# Reading an antibody interface on a Lysobacter sigma-70 domain protein

The starting design is an antibody Fv that sits against a largely helical surface of its target, touching it mainly through the loops of the heavy chain (HC), with a smaller contribution from the light chain (LC). The target is an RNA polymerase sigma factor 70 region 4 type 2 domain-containing protein from Lysobacter, possibly just one domain of it. All structures and binding effects here are computed, not measured in a laboratory.

Target sequence: MDADFPLPFDKRLPTPAERVWAEFLSVLDALPPTARAAFMLHDVFGATLEDVSNVLGQPPAACREQLAMARRCAHEHARRLASPTRPS

Starting design: VH: QVQLVQSGAEVKKPGSSVKVSCKASGGIFSAMALSWVRQAPGQGLEWMGGIIPMLGLINYAQKFQGRVTITADESTSTAYMELSSLRSEDTAVYYCARVGYGKGGAFDIWGQGTMVTVSS VL: DIQMTQSPSTLSASVGDRVTITCRASRDISNRLAWYQQKPGKAPKLLIYLADRLQSGVPSRFSGSGSGTEFTLTISSLQPDDFATYYCQQTGLFSSYTFGGGTKVEIK

Predicted starting complex, target first:
């Protein structure tokens, strides 16, 4: 669901889908904090763009651009993981 | 898959504090949005505040501002809620709950609840 | 803060009845509304999110509708398992959540 790594104290191994999700979240760590926050607030937790703009102190247009960047990264990462390739 | 397990019931005297824990298993704890909701006996649900560890975002309901402190320990995947200056009116079940992904802010996973009784 | 007014506060019904519960927001909340069921001694259980979307594992006799300021939860044919208290919830920013006062559905 939303974990790719077993937590050190977690009793179970993550599913393949949980691995994809956790790797996606870690890729978001490489983004500027504002883009990561905009994506998490809006796309993951469901805040409106106006709410995101208010919480982050950024104009709606800037939030939209940051969402687009984060979404592009997320989709590219998801496509790579869905490809039938072997991990090296 | 994600489960939220809370600490046990507590009996407290007026004027003291209580700290309730909520341990998450499964999922990526830092990416969770966790909230605290309380319910007095025979009454409705009342949001107290929430935390999103990855974003460093902590917020409190205005009613509890100044009395509630919410924290998270990522190394143990545990969130905490501390309520100070307890009064008999604070007798309630305290729940932790997770905001669901893609669910518009709805709480899709709840802890079992922690009864806190405040009595002389 | 957004005020959520839920009605009725108590509702008596029989198995097989169509039950409708309403929730009104003090201002436009778009579709940012959830419905929960709670039985005594148990945590709330999510039924409906985003006003009209059914949570996984919830029977199809439950449905939600509305947007803006007026919302309804409908149980098309009440079953014995459905006698419980129901709450609506508004979400704003991740800095505030407001619940309705609840509707207790009792056996008639």
């Amino acid at each position: 669901m939303d974990a790719d790594f077993p937590l050190p104290f977690d009793k179970r191994l993550p599913t393949p889908a949980e691995r994809v999700w956790a790797e996606f979240l870690s890729v978001l760590d490489a983004l500027p904090p504002t883009a990561r926050a905009a994506f998490m607030l809006h796309d993951v937790f469901g805040a409106t763009l106006e709410d995101v703009s208010n919480v982050l102190g950024q104009p709606p247009a800037a939030c939209r651009e940051q969402l687009a960047m984060a979404r592009r990264c997320a989709h590219e990462h998801a496509r790579r993981l869905a490809s039938p390739t072997r991990p090296s | 898959q994600v489960q939220l397990v809370q600490s046990g019931a507590e009996v407290k005297k007026p004027g003291s504090s209580v700290k309730v824990s909520c341990k998450a298993s499964g999922g990526i704890f830092s990416a969770m949005a966790l909230s605290w909701v309380r319910q007095a006996p025979g009454q409705g649900l009342e949001w107290m505040g929430g935390i999103i560890p990855m974003l460093g975002l902590i917020n409190y309901a205005q009613k509890f501002q100044g009395r509630v402190t919410i924290t998270a320990d990522e190394s143990t995947s545990t969130a905490y809620m501390e309520l100070s200056s307890l009064r008999s009116e604070d007798t309630a079940v305290y729940y932790c709950a997770r905001v669901g992904y893609g669910k518009g802010g709805a709480f899709d996973i709840w802890g079992q609840g922690t009864m806190v009784t405040v009595s002389s | 803060d957004i005020q959520m007014t839920q009605s009725p506060s108590t509702l008596s019904a029989s198995v097989g009845d169509r039950v409708t519960i309403t929730c009104r927001a003090s201002r436009d909340i778009s579709n940012r509304l959830a419905w929960y069921q709670q039985k005594p001694g148990k945590a709330p259980k999510l039924l409906i999110y985003l006003a009209d979307r059914l949570q996984s594992g919830v029977p199809s006799r439950f449905s939600g509708s509305g947007s803006g300021t007026e919302f309804t939860l409908t149980i098309s044919s009440l079953q014995p398992d459905d006698f419980a208290t129901y709450y609506c919830q508004q979400t704003g920013l991740f800095s505030s959540y407001t619940f309705g006062g609840g509707t207790k559905v009792e056996i008639k």

Numbering runs sequentially along each chain, without an antibody scheme. Binder residues carry HC or LC, and all others belong to the target.

HC A33 in CDR-H1, HC I52 in CDR-H2, and HC V99 and HC Y101 in CDR-H3 gather around target F45, while the CDR-H3 backbone hydrogen-bonds to V44 and F45. HC M54, HC L55 and HC L57 together cover target A37, M40 and L41, and LC R32 reaches G46 and T48. Each design is made from, and compared with, the best so far, called the baseline.

## CDR-H3 and CDR-L3

HC Y101→D replaces an aromatic ring resting on target V44 and F45. Is this mutation predicted to weaken the interaction between binder and target?

Prediction: Yes, it greatly weakens the modelled interaction, and the baseline stands. No reliable bound arrangement emerges. A short, charged aspartate probably cannot replace the ring as a cover for these nonpolar side chains.

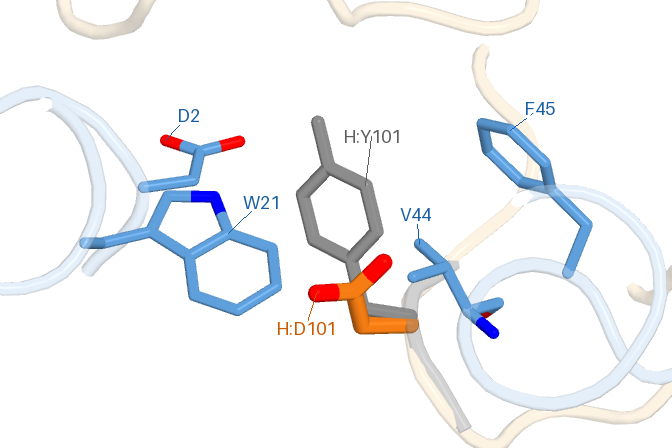
HC Y101→D overlaid on the baseline pose, with the old side chain gray, the new one orange, and target W21, V44 and F45 blue. Each close-up shows one of several predicted models, with close polar atoms joined by dashes; the text goes by what most predictions agree on, which may be fewer bonds.

LC G92→S and LC F94→L come together in CDR-L3. The glycine grazes target D51, and the phenylalanine has no lasting contact. Is this variant expected to bind the target worse?

Prediction: Yes, far worse in the model, so neither mutation is kept. The binder cannot be placed with confidence. The sparse original contacts do not explain this, and neither mutation can be singled out.

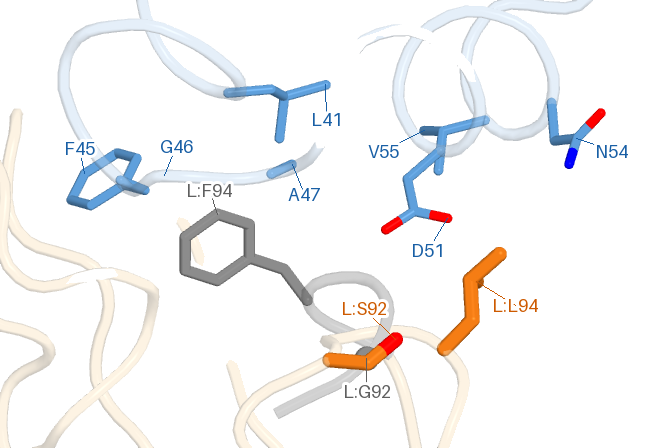
LC G92→S and LC F94→L overlaid on the baseline pose, near target L41, D51 and V55.

## CDR-H2 and the target helix

HC L55→Q alters a leucine lying against target A37 and M40. Is it predicted to confer improved recognition of the target?

Prediction: No, computed recognition worsens sharply, and leucine stays. The variant has no dependable pose. Glutamine is similar in size, so its polar amide is the likely mismatch with this hydrophobic patch.

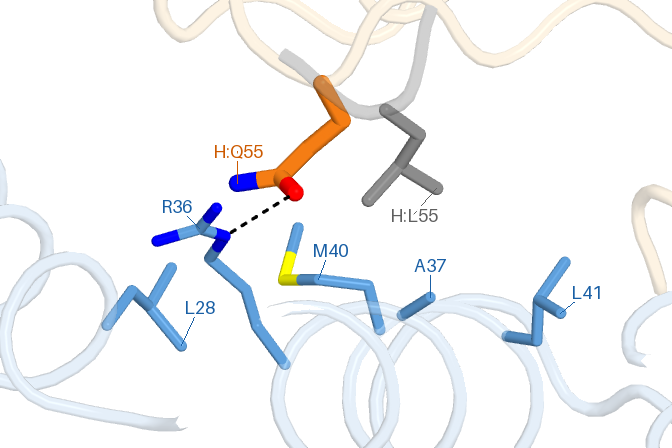
HC L55→Q beside target R36, A37, M40 and L41.

HC L57→G removes a side chain that leans on target L41. Does this weaken the modelled interaction?

Prediction: Yes, it weakens the predicted interaction and is dropped. How the variant sits is uncertain. Glycine gives up the nonpolar contact and may also make the loop more flexible.

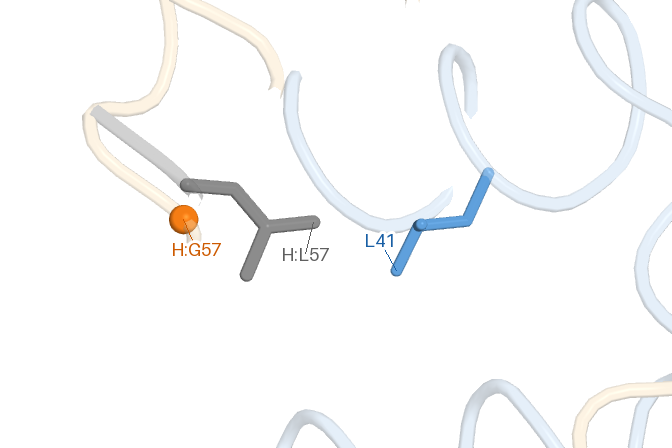
HC L57→G next to target L41.

## Around target F45

HC G105→R changes a glycine whose backbone hydrogen-bonds to the backbone of target F45. Is the variant expected to bind worse?

Prediction: Yes, it is predicted to bind much worse, and glycine remains. No convincing complex forms in the model. Where two backbones approach this closely, there may be no room for arginine, or the turn may depend on glycine's flexibility.

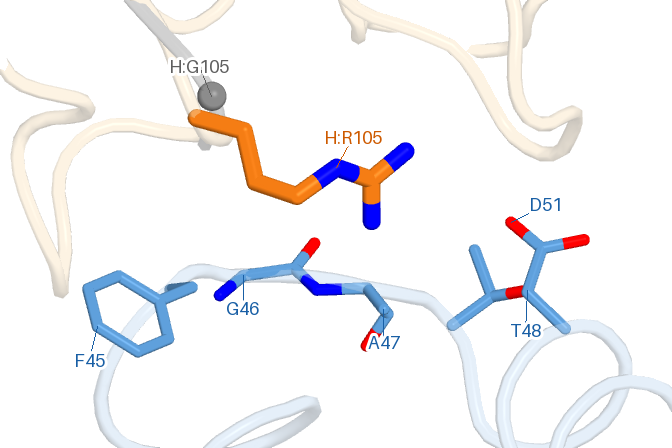
HC G105→R overlaid on the baseline pose, with target F45, G46, A47 and D51.

HC L55→S and HC V99→E replace a leucine touching target A37 and M40 and a valine touching F45. Does the pair confer improved recognition in the model?

Prediction: No, predicted recognition worsens greatly, and both are discarded. The binder finds no well-defined position. Each mutation puts a polar group against nonpolar surface, so either or both could be responsible.

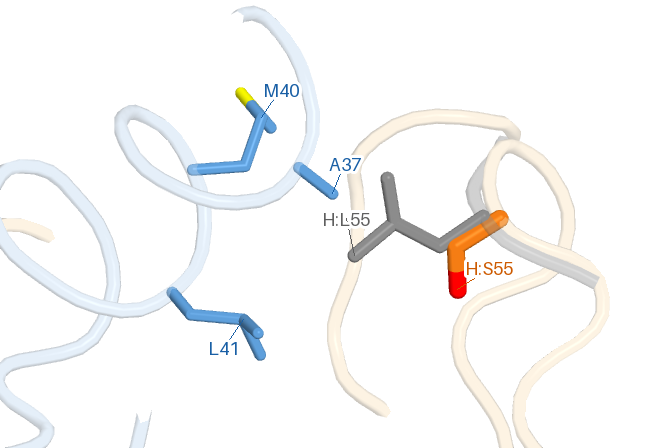
HC L55→S overlaid on the baseline pose, facing target A37, M40 and L41.

HC G104→S adds a small side chain to a residue that only brushes target F45 and G46. Is it predicted to weaken the interaction?

Prediction: No, the modelled interaction tightens, and this design becomes the baseline. HC S104 makes a backbone-to-backbone hydrogen bond with F45 and also bonds to the backbone of G46. Serine seems small enough to fit while satisfying exposed backbone groups where the target helix gives way to a loop.

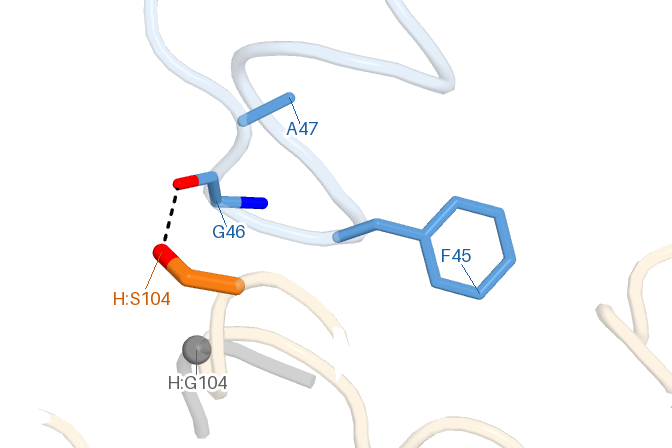
HC G104→S alongside target F45, G46 and A47.

HC K103→L swaps out a lysine in faint contact with target F45. Is this variant expected to bind worse?

Prediction: No, about equally in the model, and the mutation is not carried forward. HC L103 hydrogen-bonds to F45 backbone to backbone. Such a bond needs no particular side chain, which may be why the swap matters little.

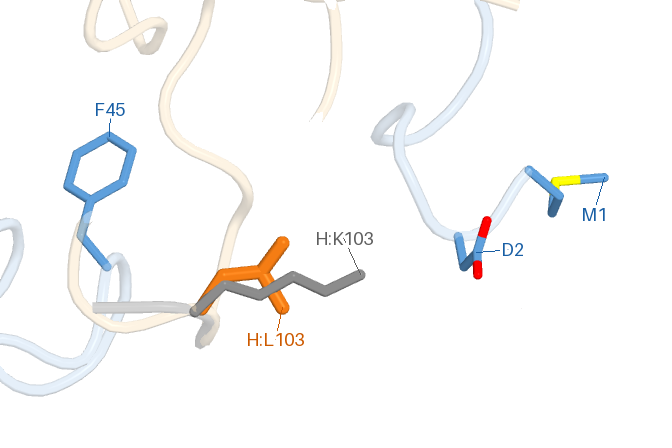
HC K103→L with target M1, D2 and F45.

## CDR-H1 and CDR-L3

HC S30→R lengthens a residue with no persistent target contact. Is it predicted to confer improved recognition?

Prediction: Yes, computed recognition improves, and HC R30 joins HC S104 in the baseline. The arginine forms a salt bridge with target D29. Its length and positive charge probably let it use an acidic partner beyond serine's reach.

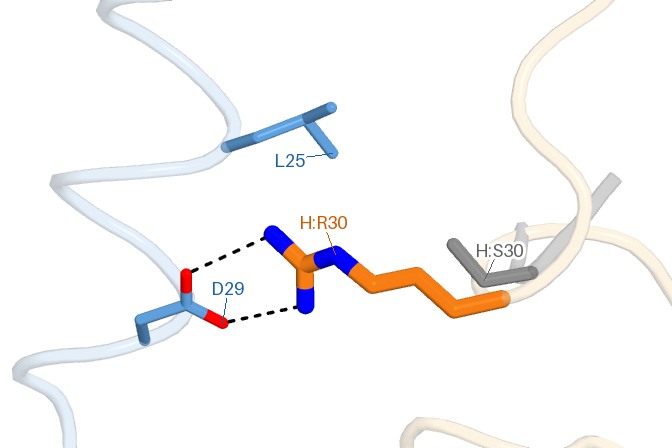
HC S30→R near target L25 and D29.

HC G26→P and HC A33→R are made together. The glycine has no stable contact, while the alanine sits against target F45. Do they weaken the modelled interaction?

Prediction: Yes, the predicted interaction weakens, and neither is kept. HC P26 remains unengaged and HC R33 still meets F45, but the binder shifts. LC F94 gains contact with L41 and V55, and LC R32 trades a salt bridge with D51 for a bond to the G46 backbone. The baseline's salt bridge from HC R98 to D2 and backbone bond from HC K103 to F45 disappear. Crowding by arginine is plausible, though proline could also reshape the loop.

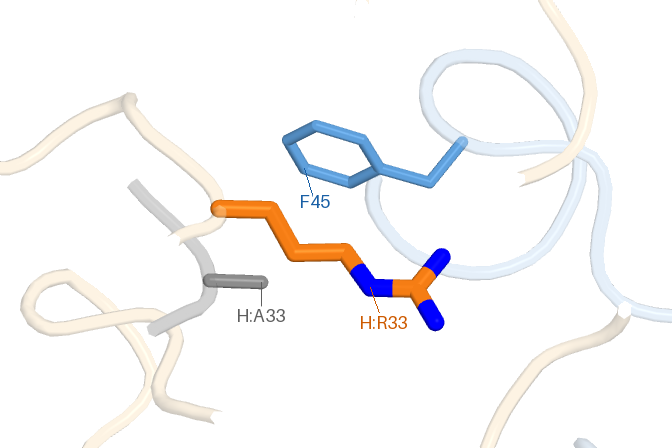
HC A33→R beside target F45.

HC R30→S reverts the arginine paired with target D29, while LC S95→Y enlarges a residue without a regular partner. Is this variant expected to bind worse?

Prediction: Yes, predicted binding is far worse, and the baseline holds. LC Y95 reaches target N54, but HC S30 keeps no contact. The binder moves, losing the links from HC R98 to D2 and HC K103 to F45. Giving up the D29 bridge probably contributes, though the tyrosine may add its own cost.

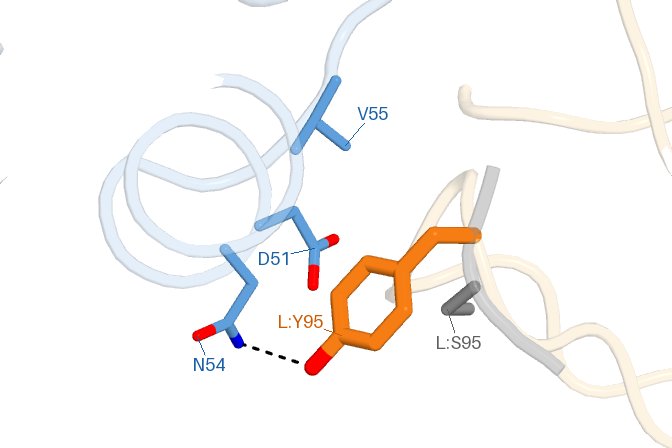
LC S95→Y with target D51, N54 and V55.

LC L93→I alters a leucine nestled against target L41, F45 and A47. Does it confer improved recognition in the model?

Prediction: No; predicted recognition is essentially unaffected, and the baseline is unchanged. Isoleucine touches the same residues, suggesting that this nonpolar patch accepts either branching pattern.

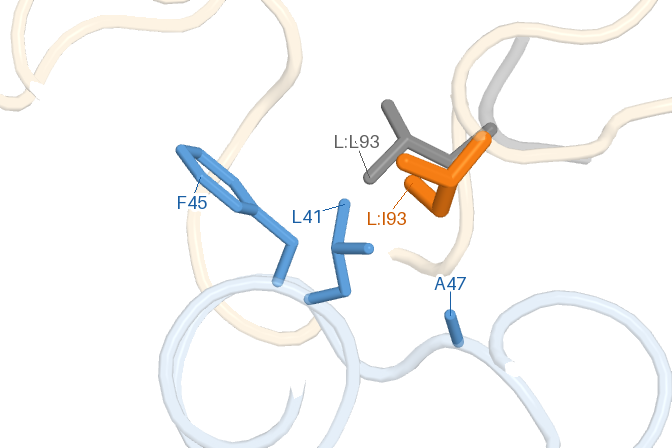
LC L93→I among target L41, F45 and A47.

## CDR-H2 and the edge of CDR-H1

HC L55→R replaces the leucine that now lies across target R36, A37 and M40. Is it predicted to weaken the interaction?

Prediction: Yes, it severely weakens the computed interaction and is rejected. No trustworthy pose results. A bulky positive group probably suits this nonpolar surface poorly, and target R36 may repel it.

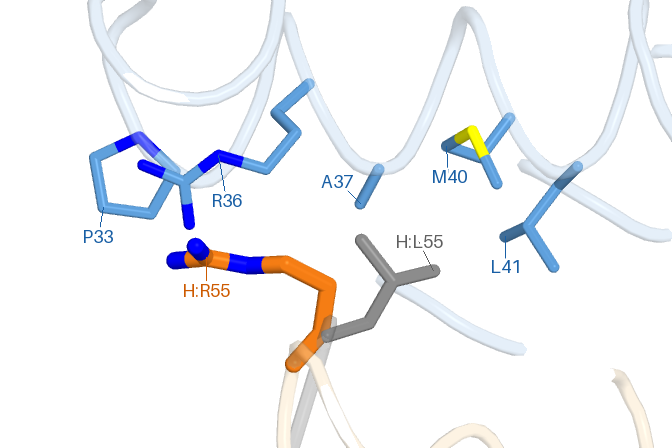
HC L55→R overlaid on the baseline pose, by target R36, A37 and M40.

HC G26→L adds a hydrophobic side chain where glycine has no consistent contact. Is the variant expected to bind worse?

Prediction: No, it is predicted to bind about equally, so glycine stays. Leucine finds no lasting partner either, which probably explains the indifference. Elsewhere, HC Y101 loses a contact with target F5 at no evident cost.

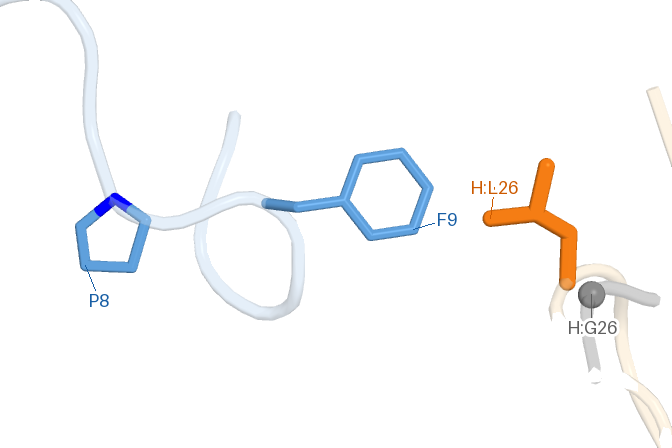
HC G26→L near target P8 and F9.

HC G26→W puts a much larger ring system at the same unengaged position. Is it predicted to confer improved recognition?

Prediction: No; modelled recognition is about the same, and the mutation is left behind. Tryptophan rests on target P6 and R12, and the binder shifts, bringing HC A31 against L25. However, HC R98 loses D2 and HC Y101 loses F5, so gains and losses may cancel.

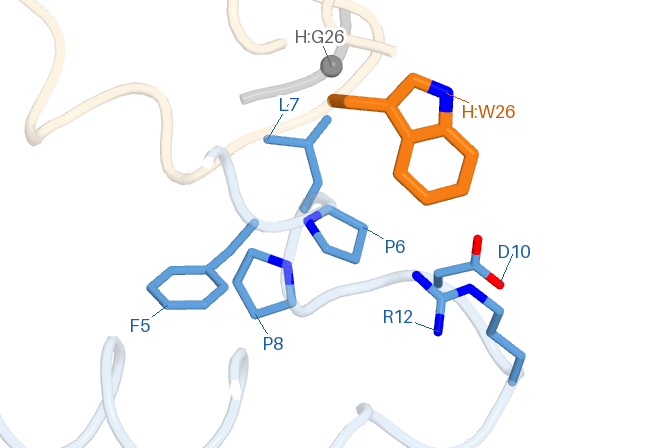
HC G26→W with target F5, P6, P8 and R12.

HC L55→M offers another nonpolar side chain where leucine meets target R36, A37 and M40. Does it weaken the modelled interaction?

Prediction: Yes, it weakens the predicted interaction, and leucine is retained. Methionine touches A37, M40 and L41 but no longer R36, and the bridge from HC R98 to D2 is lost. Hydrophobic character may explain why it fares less badly than glutamine or arginine, while leucine's branched shape appears to fit better still.

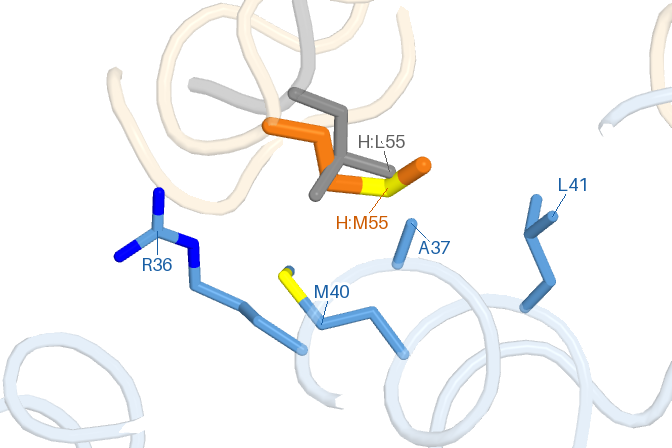
HC L55→M against target R36, A37, M40 and L41.

## Around target W21, L25 and L41

HC I28→W changes an isoleucine touching target P8, W21 and L25, while HC D108→H removes a negative charge close to the likewise negative target D4. Is this variant expected to bind worse?

Prediction: Yes, worse in the model, and both are dropped. HC W28 keeps only L25, and HC H108 has no stable partner. The links from HC R98 to D2, HC Y101 to F5 and HC K103 to F45 also vanish. A poorly fitting tryptophan may outweigh any relief of repulsion, but the two effects are not separated.

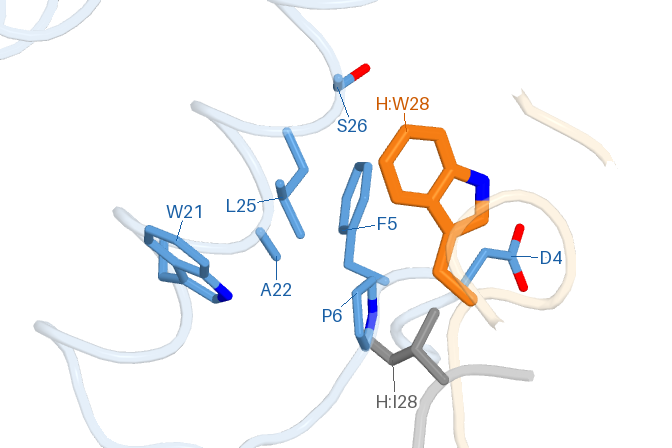
HC I28→W near target W21, A22 and L25.

HC A31→S is paired with LC L93→I. The alanine lightly touches target L25, M40 and F45, and the leucine rests on L41, F45 and A47. Is the pair predicted to confer improved recognition?

Prediction: Yes, computed recognition improves, and both enter the baseline. HC S31 hydrogen-bonds to W21 and lies against L25, while LC I93 keeps leucine's contacts. The HC G27 backbone gains a bond to E18, although HC R98 loses D2 and HC Y101 loses F5. Because LC L93→I alone is neutral on this same baseline, the serine is the likelier source of the gain, though the two could cooperate.

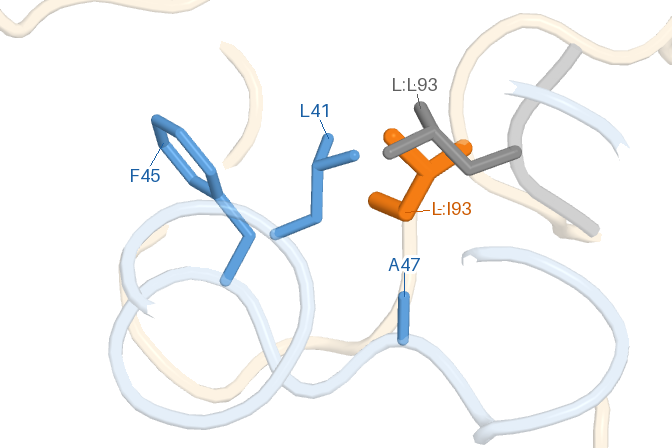
LC L93→I beside target L41, F45 and A47.

## The whole interface

The best design overall carries HC S30→R, HC A31→S, HC G104→S and LC L93→I. It is predicted to bind far better than the starting design, with a confidently modelled interface.

Final design: VH: QVQLVQSGAEVKKPGSSVKVSCKASGGIFRSMALSWVRQAPGQGLEWMGGIIPMLGLINYAQKFQGRVTITADESTSTAYMELSSLRSEDTAVYYCARVGYGKSGAFDIWGQGTMVTVSS VL: DIQMTQSPSTLSASVGDRVTITCRASRDISNRLAWYQQKPGKAPKLLIYLADRLQSGVPSRFSGSGSGTEFTLTISSLQPDDFATYYCQQTGIFSSYTFGGGTKVEIK

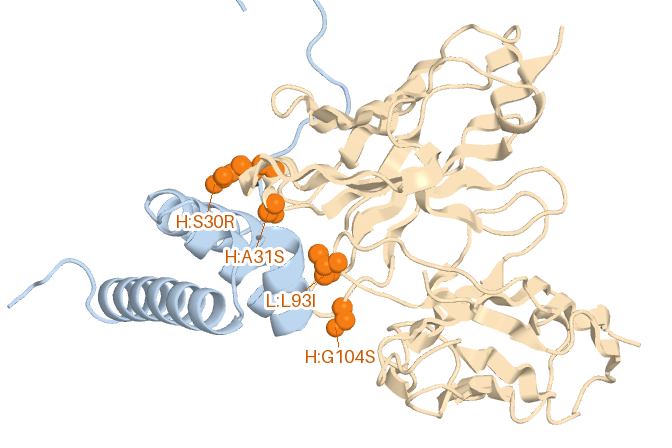
The final complex, with the target pale blue, the binder pale orange and the side chains that differ from the start as orange spheres.

The predictions favor a closely fitted nonpolar core. Target F45 is surrounded by HC A33, HC I52, the ring of HC Y101, and leucine or isoleucine at LC 93. HC M54 and HC L55 cover the helix around R36 and M40, with leucine preferred over every alternative tried at HC 55. Leucine also fares better than glycine at HC 57.

Around that core, they favor polar groups matched to specific partners: serine at HC 104 for the backbone of F45 and G46, arginine at HC 30 for D29, and probably serine at HC 31 for W21. HC 26 and HC 103 tolerate the single mutations tried without predicted benefit.

The predictions disfavor charge or polarity at HC 55, aspartate at HC 101 and arginine in place of HC G105. Evidence from paired mutations, which is less certain, also argues against enlarging HC I28, HC A33 or LC S95, charging HC V99, or changing LC G92 and LC F94 together.